# Substitutions at a nanobody interface with an EthD family reductase

The target was an EthD family reductase from Arthrobacter.

Target sequence: MTYTLAFLTRPKPGITLEKFYQHYTEVHRPLAEKLPGLLSYRQTRILKEGYRGDDAIDYAAYSEYTFENEGDAATAFESPEGIALNEDTGRFMDWPSVLTIPLAELGTYRS

Starting nanobody sequence: EVQLVESGGGVVQPGGSLRLSCVASRILDRTGQMAWYRQTPGNQRDWLATIFIFGFTRYADSVKGRFTVSRDNAKNTVYLQMNSLRPEDTALYYCRDATNDYWGQGTLVTVSS

Predicted complex (target, then binder):
């Protein structure tokens, strides 16, 4: 069974959503893709248009990093590549609000 | 349900050190994201430090270099080592399970000569 680590993130104070997503895709994504043992990476923008009044969804982005197992995930984030990724996180993401969420897949469907 | 119990607060002179502990009541919190906050009367809680899954740590600028957060997963305990304490560090200190949004009751730290 694979191991997925998900993140909910938002801009550092003073950074616009436009600049946040630009940095996220142009700088952060290439760093994330260098993680050793990474099987898949999903980077998404949280859509807020039309959403009605739920302050619990005050995040800008959601991402998933999938590895063969928990040990491989730990190794990846402790590696030089993981350290570089976390250093980049501090350049544009708000550390106090970052939420990490370990996930185990129950199933998936593709058509 | 998770209960968080802080301890280790007390009175200390400026320049002194204290180590706070936060014990979680259930095993599910060992893999979670844990944080320390503090609050002075009439103010909102201020974030101090977070320890993430796999042991990464981040600190507020006001405490970086003086405070260290750590975790002992075998004991379901998160620690805050506070060094070089100053009178402005006087506050009620809370640990938080950010994954489940639980807070402890707090432990009081007083820094006075």
């Amino acid at each position: 069974m694979t191991y997925t680590l998900a993140f909910l993130t938002r801009p550092k104070p003073g950074i616009t959503l436009e600049k946040f997503y630009q940095h996220y895709t142009e700088v952060h994504r290439p760093l994330a893709e260098k993680l050793p043992g990474l099987l898949s990476y999903r980077q998404t923008r949280i859509l807020k248009e039309g959403y009605r009044g739920d302050d619990a969804i005050d995040y800008a982005a959601y991402s998933e990093y999938t590895f063969e197992n928990e040990g491989d995930a730990a190794t990846a984030f402790e590696s030089p590549e993981g350290i570089a990724l976390n250093e980049d996180t501090g350049r544009f993401m708000d550390w106090p609000s970052v939420l990490t969420i370990p996930l185990a897949e129950l199933g998936t469907y593709r058509s | 349900e998770v209960q968080l119990v802080e301890s280790g607060g007390g009175v200390v002179q400026p320049g002194g050190s204290l180590r706070l502990s936060c014990v979680a009541s259930r095993i599910l919190d060992r893999t979670g994201q844990m944080a320390w906050y503090r609050q002075t009367p009439g103010n909102q809680r201020d974030w101090l430090a977070t320890i993430f899954i796999f042991g990464f740590t981040r600190y507020a600028d006001s405490v970086k270099g003086r405070f260290t957060v750590s975790r002992d997963n075998a004991k379901n305990t998160v620690y805050l080592q506070m060094n070089s304490l100053r009178p402005e560090d006087t506050a009620l200190y809370y640990c938080r399970d950010a994954t489940n949004d639980y807070w402890g009751q707090g432990t009081l730290v007083t820094v006075s000569s």

All structures and changes in binding described here were predicted by computation, and none was measured.

## CDR3 and the CDR2 loop

As a result of changing binder threonine 99 to tyrosine (residues numbered sequentially along each chain), predicted affinity increased. In CDR3, Thr99 had only grazed target strand residues Leu99 and Thr100, whereas the tyrosine lay against both and hydrogen-bonded to the Thr100 backbone. Whether these contacts caused the gain was uncertain. This variant became the current lead.

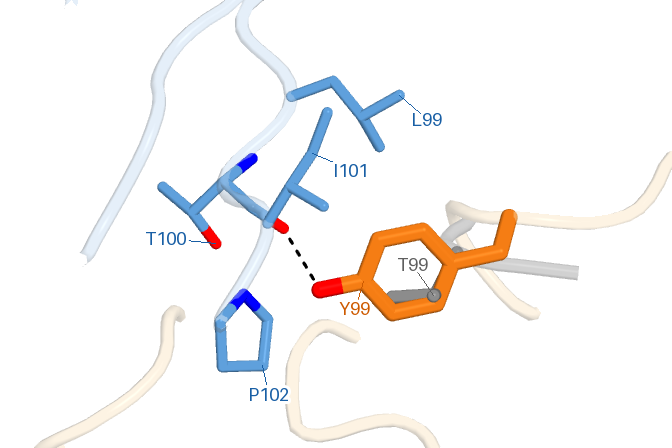
Threonine 99 to tyrosine beside target Leu99 and Thr100, with the old side chain gray, the new one orange and target residues blue. Here and below, any dashes link polar atoms that lie close in one sampled model; the text follows the consensus of the predictions, so the two can differ.

The predicted effect of changing isoleucine 53 to leucine, phenylalanine 54 to leucine and tyrosine 99 to phenylalanine was neutral. In CDR2, Leu53 kept target Pro102 but lost Thr100, and Leu54 exchanged target Ala74 for Leu5. Phe99 shifted to target Ile101 and made no hydrogen bond. The new hydrophobic contacts may have roughly replaced the old, and the lead was unchanged.

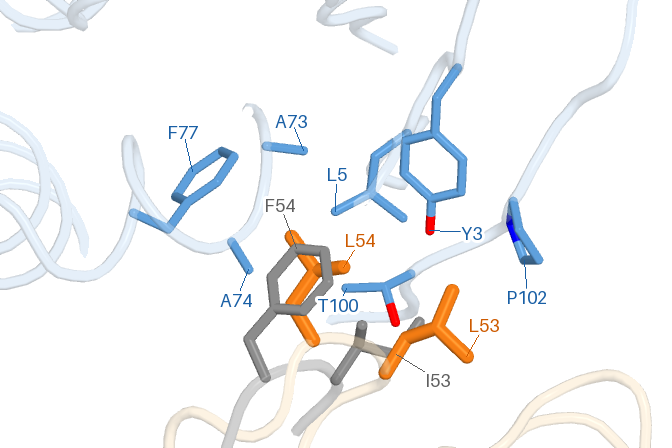
Phenylalanine 54 to leucine and isoleucine 53 to leucine, with target Tyr3, Leu5, Phe77 and Pro102.

For arginine 58 to glycine in CDR2, binding was expected to rise. The arginine had hydrogen-bonded to the backbone of target Asn86 and rested on Trp95, which glycine scarcely reached. Binder Trp47 now met target Trp95, Phe54 gained target Glu70, and Ile53 traded target Thr100 and Pro102 for Leu5. Removing a long side chain may have let the binder settle more favorably. The substitution was carried forward.

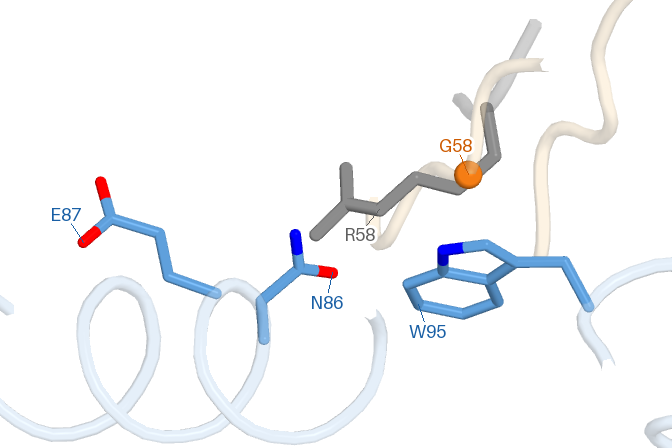
Arginine 58 to glycine, with target Asn86, Glu87 and Trp95.

As a result of changing phenylalanine 52 to tryptophan, phenylalanine 54 to tyrosine and tyrosine 99 to serine, computed affinity decreased sharply. Trp52 in CDR2 gained target Phe7 but lost Thr100. Tyr54 hydrogen-bonded to target Tyr3 while losing Glu70 and Ala73, and Ser99 made no lasting contact. The larger aromatics may have fitted poorly, although no single substitution could be blamed. The variant was set aside.

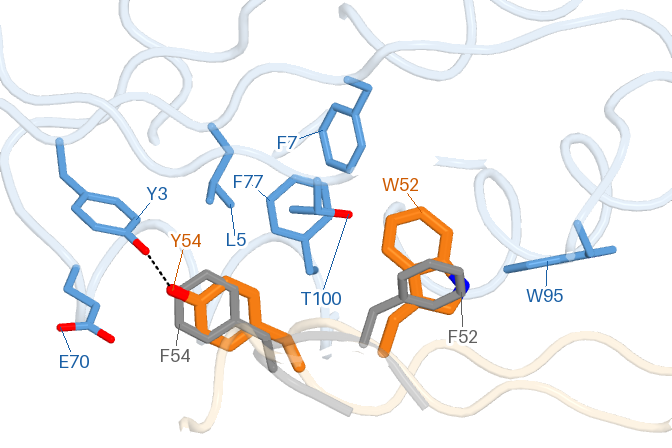
Phenylalanine 54 to tyrosine and phenylalanine 52 to tryptophan, with target Tyr3, Phe7, Phe77 and Trp95.

The effect of changing phenylalanine 52 to methionine, glycine 58 to arginine and alanine 98 to methionine on modelled binding was strongly detrimental. Met52 kept target Trp95 but lost Val98 and Thr100, and Met98 in CDR3 only skimmed the surface. Arg58 recovered its hydrogen bond to target Asn86, while binder Thr57 lost its own. Both the missing ring and the restored bulk may have contributed, and the lead was retained.

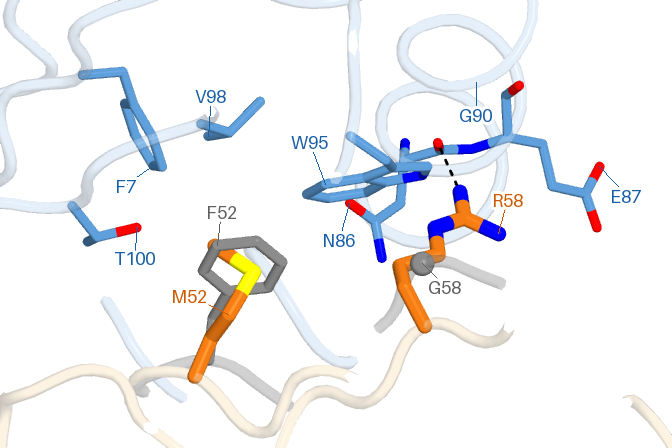
Phenylalanine 52 to methionine and glycine 58 to arginine, with target Asn86, Trp95, Val98 and Thr100.

## The pocket around position 54 and the CDR3 contact

For phenylalanine 54 to threonine, binding was expected to fall. The ring had occupied a largely hydrophobic site between target strand residues Tyr3 and Leu5 and helix residues Glu70, Ala73, Ala74 and Phe77. Threonine reached only target Phe7 and Phe77, and added contacts by binder Phe56 did not compensate. A small polar side chain probably suited this pocket poorly, and it was not kept.

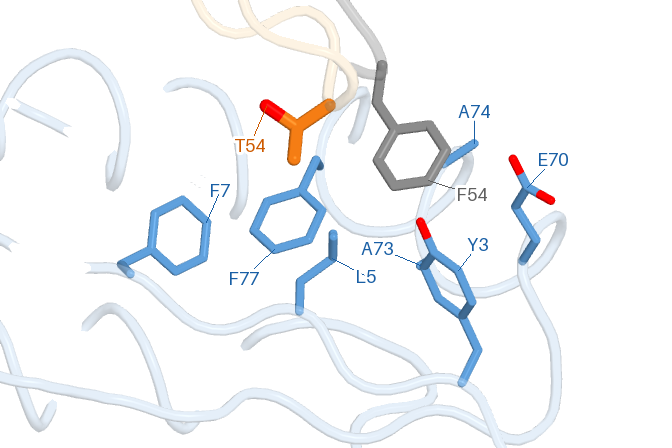
Phenylalanine 54 to threonine, with target Tyr3, Leu5, Phe7 and Phe77.

As a result of changing phenylalanine 54 to tryptophan, predicted affinity decreased greatly. The indole hydrogen-bonded to target Glu70 but lost Ala73 and Phe77, and binder Gln33 lost a hydrogen bond to target Thr100. The ring was probably too large to fit without disturbing the surrounding interface. Phe54 was retained.

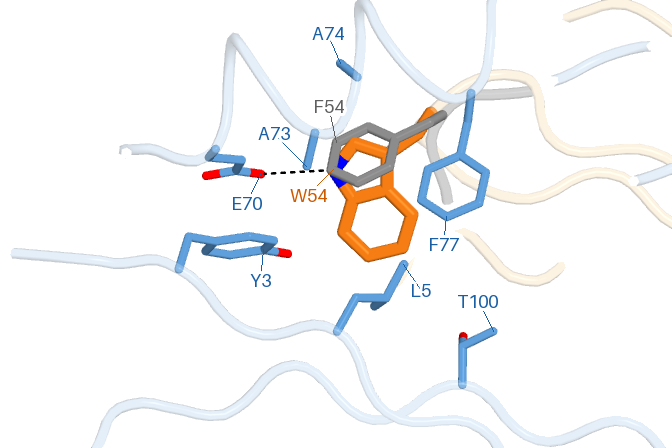
Phenylalanine 54 to tryptophan, with target Tyr3, Glu70, Phe77 and Thr100.

The effect of phenylalanine 54 to valine on computed binding was neutral. Valine kept target Tyr3, Leu5, Ala74 and Phe77, and binder Phe56 also reached Phe77. Because valine resembles threonine in size, their different outcomes suggested that nonpolar character mattered more here than an aromatic ring. The current lead stood.

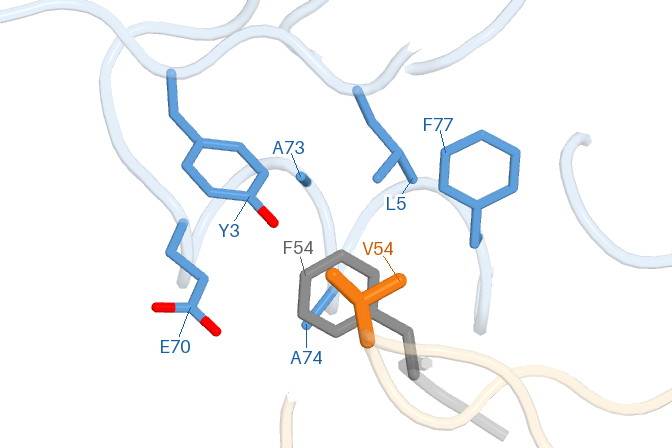
Phenylalanine 54 to valine, with target Tyr3, Leu5, Ala74 and Phe77.

For tyrosine 99 to phenylalanine alone, binding was expected to hold. The ring stayed against target Leu99, but the hydrogen bonds to target Thr100 disappeared. Those bonds apparently contributed little net benefit, as can happen when water is an equally good partner. Tyr99 remained in the lead.

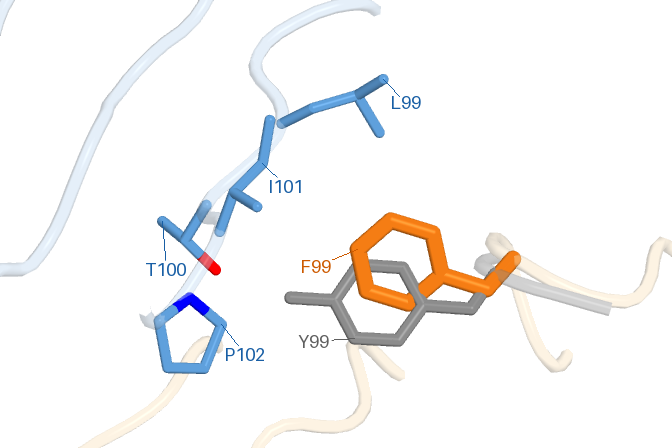
Tyrosine 99 to phenylalanine, with target Leu99, Thr100, Ile101 and Pro102.

## The surface around target Trp95 and the flanking contacts

As a result of changing glycine 55 to asparagine, phenylalanine 56 to isoleucine and threonine 57 to lysine in CDR2, predicted affinity increased. Ile56 preserved the contacts with target Phe7, Asn86 and Trp95 and added Phe77. Asn55 brushed target Glu78, while Lys57 lacked the backbone hydrogen bond that Thr57 had made to Asn86. Binder framework residue Asp61 gained a salt bridge to target Lys12. Better hydrophobic fit and the new ion pair were plausible causes, but the substitutions were not separated. All three entered the current lead.

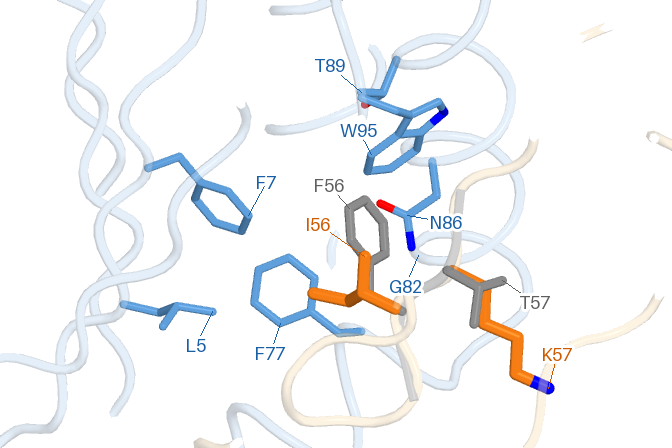
Phenylalanine 56 to isoleucine and threonine 57 to lysine, with target Phe7, Phe77, Asn86 and Trp95.

The effect of glycine 58 to alanine on modelled binding was neutral. The methyl group made fuller contact with target Trp95, but binder Thr31 lost target Pro102, Ile56 lost target Phe7, and the Asp61 salt bridge opened. Gain and losses appeared to balance, and glycine was kept.

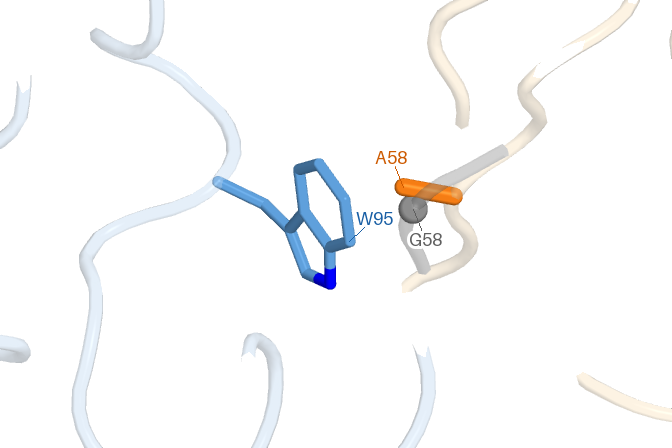
Glycine 58 to alanine, with target Trp95.

For arginine 30 to lysine in CDR1, binding was predicted to hold. The arginine had formed a salt bridge with target Glu70, whereas lysine, despite its similar charge, made only glancing contact. This suggested that the ion pair was dispensable. The lead did not change.

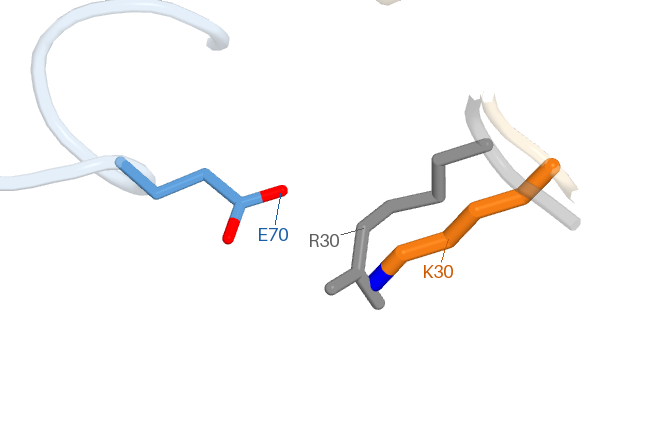
Arginine 30 to lysine, with target Glu70.

After a change of arginine 30 to tyrosine, computed affinity held. Tyrosine removed the positive charge and found no stable partner, and binder Thr31 lost contact with target Pro102. Neither the charge nor that neighboring contact seemed essential. The variant was not adopted.

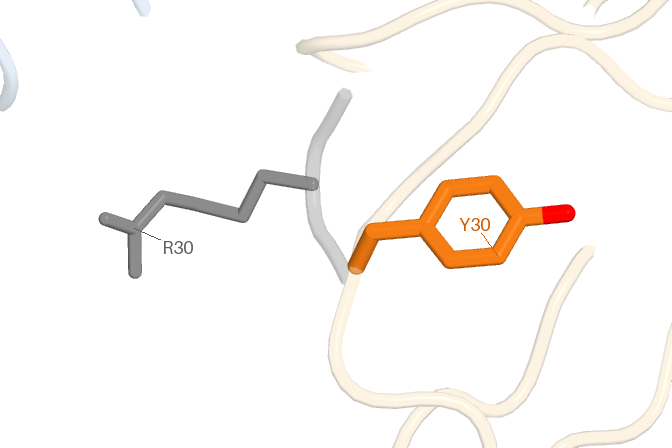
Arginine 30 to tyrosine, with the old binder overlaid on the new pose and no target residue near enough to draw.

The effect of tyrosine 99 to aspartate on predicted binding was neutral. In the current lead, Tyr99 hydrogen-bonded to the backbone of target Thr100, while aspartate made no persistent contact. The position thus appeared tolerant in this background, and the contacts did not explain why tyrosine had earlier improved on threonine. Tyr99 was kept.

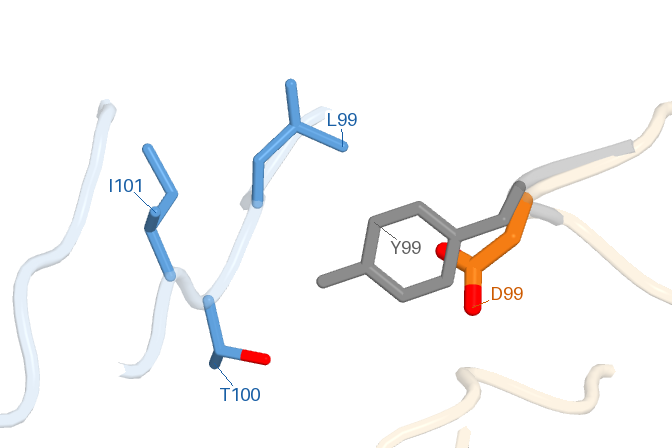
Tyrosine 99 to aspartate, with target Leu99, Thr100 and Ile101.

For glycine 58 to tryptophan, binding was expected to fall steeply. The indole lay against target Asn86, Glu87, Gly90 and Trp95, far more surface than glycine had reached. However, binder Phe54 lost target Phe77, Ile56 lost target Phe7, and the Asp61 salt bridge broke. Bulk at position 58 probably wedged the partners apart, so that local contacts came at the expense of more useful ones. The substitution was discarded.

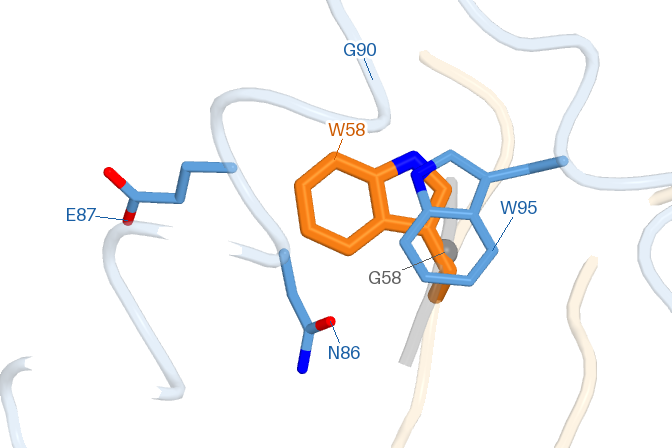
Glycine 58 to tryptophan, with target Asn86, Glu87, Gly90 and Trp95.

After a change of arginine 30 to serine, modelled affinity held. The short side chain gave up the salt bridge to target Glu70 without forming a replacement. As with lysine and tyrosine, the result suggested that this ion pair added little. The lead remained the same.

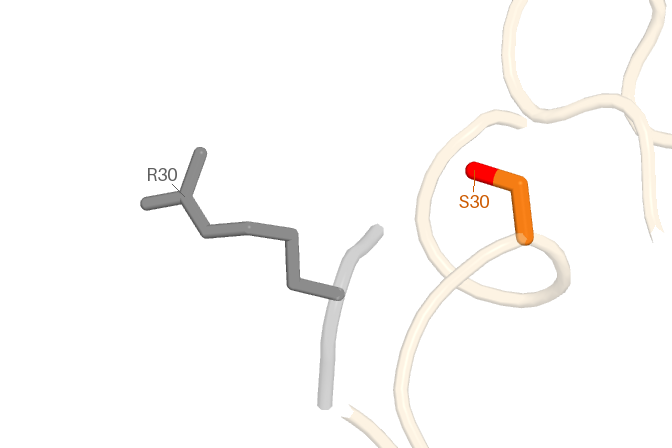
Arginine 30 to serine, with the old binder overlaid on the new pose and no target residue within drawing range.

## CDR2 together with the neighboring loops

The predicted effect of changing threonine 31 to asparagine, phenylalanine 52 to isoleucine and glycine 58 to valine was strongly detrimental. Asn31 in CDR1 maintained contact with target Pro102, but Ile52 lost target Val98. Val58 pressed on target Trp95, while binder Ile56 lost both that residue and Phe7, and the Asp61 salt bridge disappeared. Loss of the ring at 52 again coincided with added bulk at 58, so their roles could not be distinguished. None of the substitutions was kept.

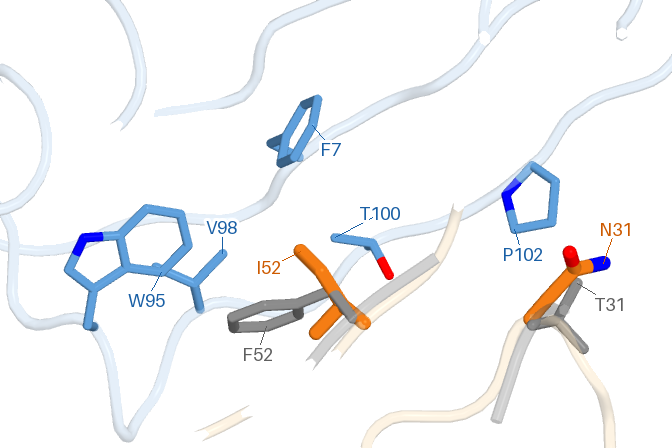
Phenylalanine 52 to isoleucine and threonine 31 to asparagine, with target Trp95, Val98, Thr100 and Pro102.

For phenylalanine 54 to leucine, lysine 57 to phenylalanine and tyrosine 99 to phenylalanine, binding was expected to fall. Leu54 lost target Leu5 and Phe77, and Phe57 only grazed target Asn86 and Trp95. Phe99 rested on target Leu99, and hydrogen bonds from binder positions 33 and 99 to target Thr100 were lost. Leu54 and Phe99 had been tolerated in an earlier variant, so the cost may have come from Phe57 or from the altered loop around Leu54. The lead was retained.

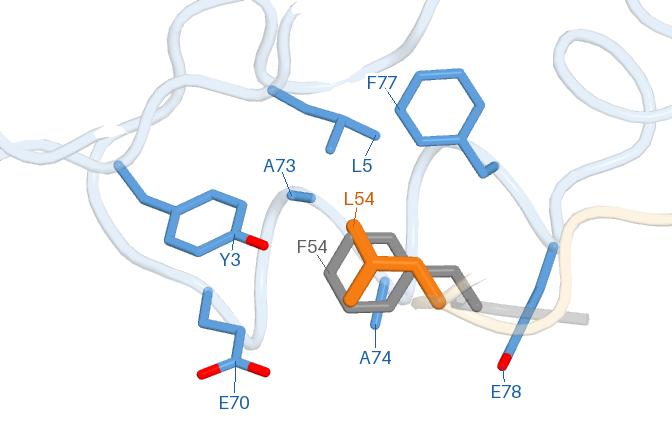
Phenylalanine 54 to leucine, with target Tyr3, Leu5, Glu70 and Phe77.

As a result of changing isoleucine 56 to lysine, glycine 58 to leucine and tyrosine 99 to phenylalanine, computed affinity decreased sharply. Lys56 kept target Trp95 but lost Phe7, Phe77 and Asn86. Leu58 met target Trp95 as binder Trp47 left it, the Asp61 salt bridge broke, and Phe99 moved to target Ile101. A charge in a hydrophobic site and crowding at position 58 were both plausible causes. The variant was set aside.

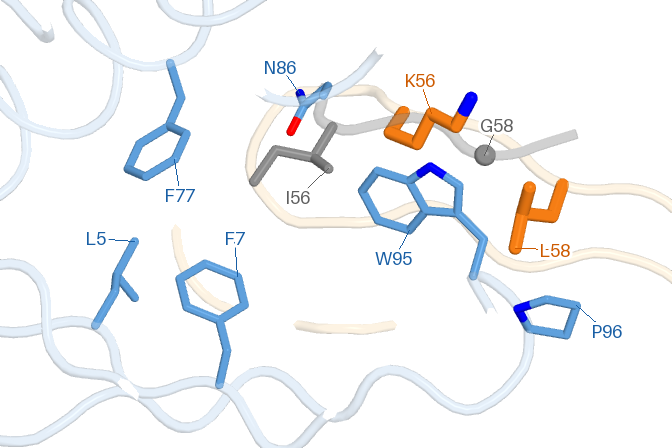
Isoleucine 56 to lysine and glycine 58 to leucine, with target Phe7, Phe77, Asn86 and Trp95.

## The complete interface

The best design combined threonine 99 to tyrosine, arginine 58 to glycine, glycine 55 to asparagine, phenylalanine 56 to isoleucine and threonine 57 to lysine. It was predicted to bind far better than the starting nanobody, and its interface was modelled with confidence.

Final nanobody sequence: EVQLVESGGGVVQPGGSLRLSCVASRILDRTGQMAWYRQTPGNQRDWLATIFIFNIKGYADSVKGRFTVSRDNAKNTVYLQMNSLRPEDTALYYCRDAYNDYWGQGTLVTVSS

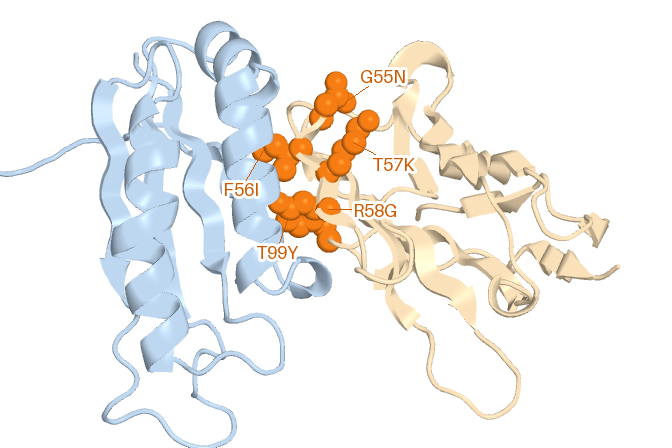
The final complex, with the target pale blue, the binder pale orange and side chains that differ from the start shown as orange spheres.

The predictions favored an interface carried by hydrophobic CDR2 side chains. Phe52 covered target Trp95, Val98 and Thr100, and every variant replacing it fared much worse, although each also carried other substitutions. Position 54 suited a nonpolar residue such as phenylalanine or valine against target Tyr3, Leu5, Ala74 and Phe77. Ile56, introduced with Asn55 and Lys57, spanned target Phe7, Phe77 and Trp95. Position 58 was best kept small, as glycine or alanine.

Around this core, binder Gln33 hydrogen-bonded to target Val98 and Thr100, Trp47 lay on target Trp95 and Pro96, and Asp61 and Lys64 paired with target Lys12 and Glu87, respectively. None of these binder residues was varied. Position 30 was permissive, and at position 99 tyrosine was favored over threonine, although phenylalanine and aspartate later matched it. The predictions argued against threonine or tryptophan at 54, large residues at 58 and, less certainly, a charge at 56. They also disfavored gaining local contacts at the expense of the hydrophobic core.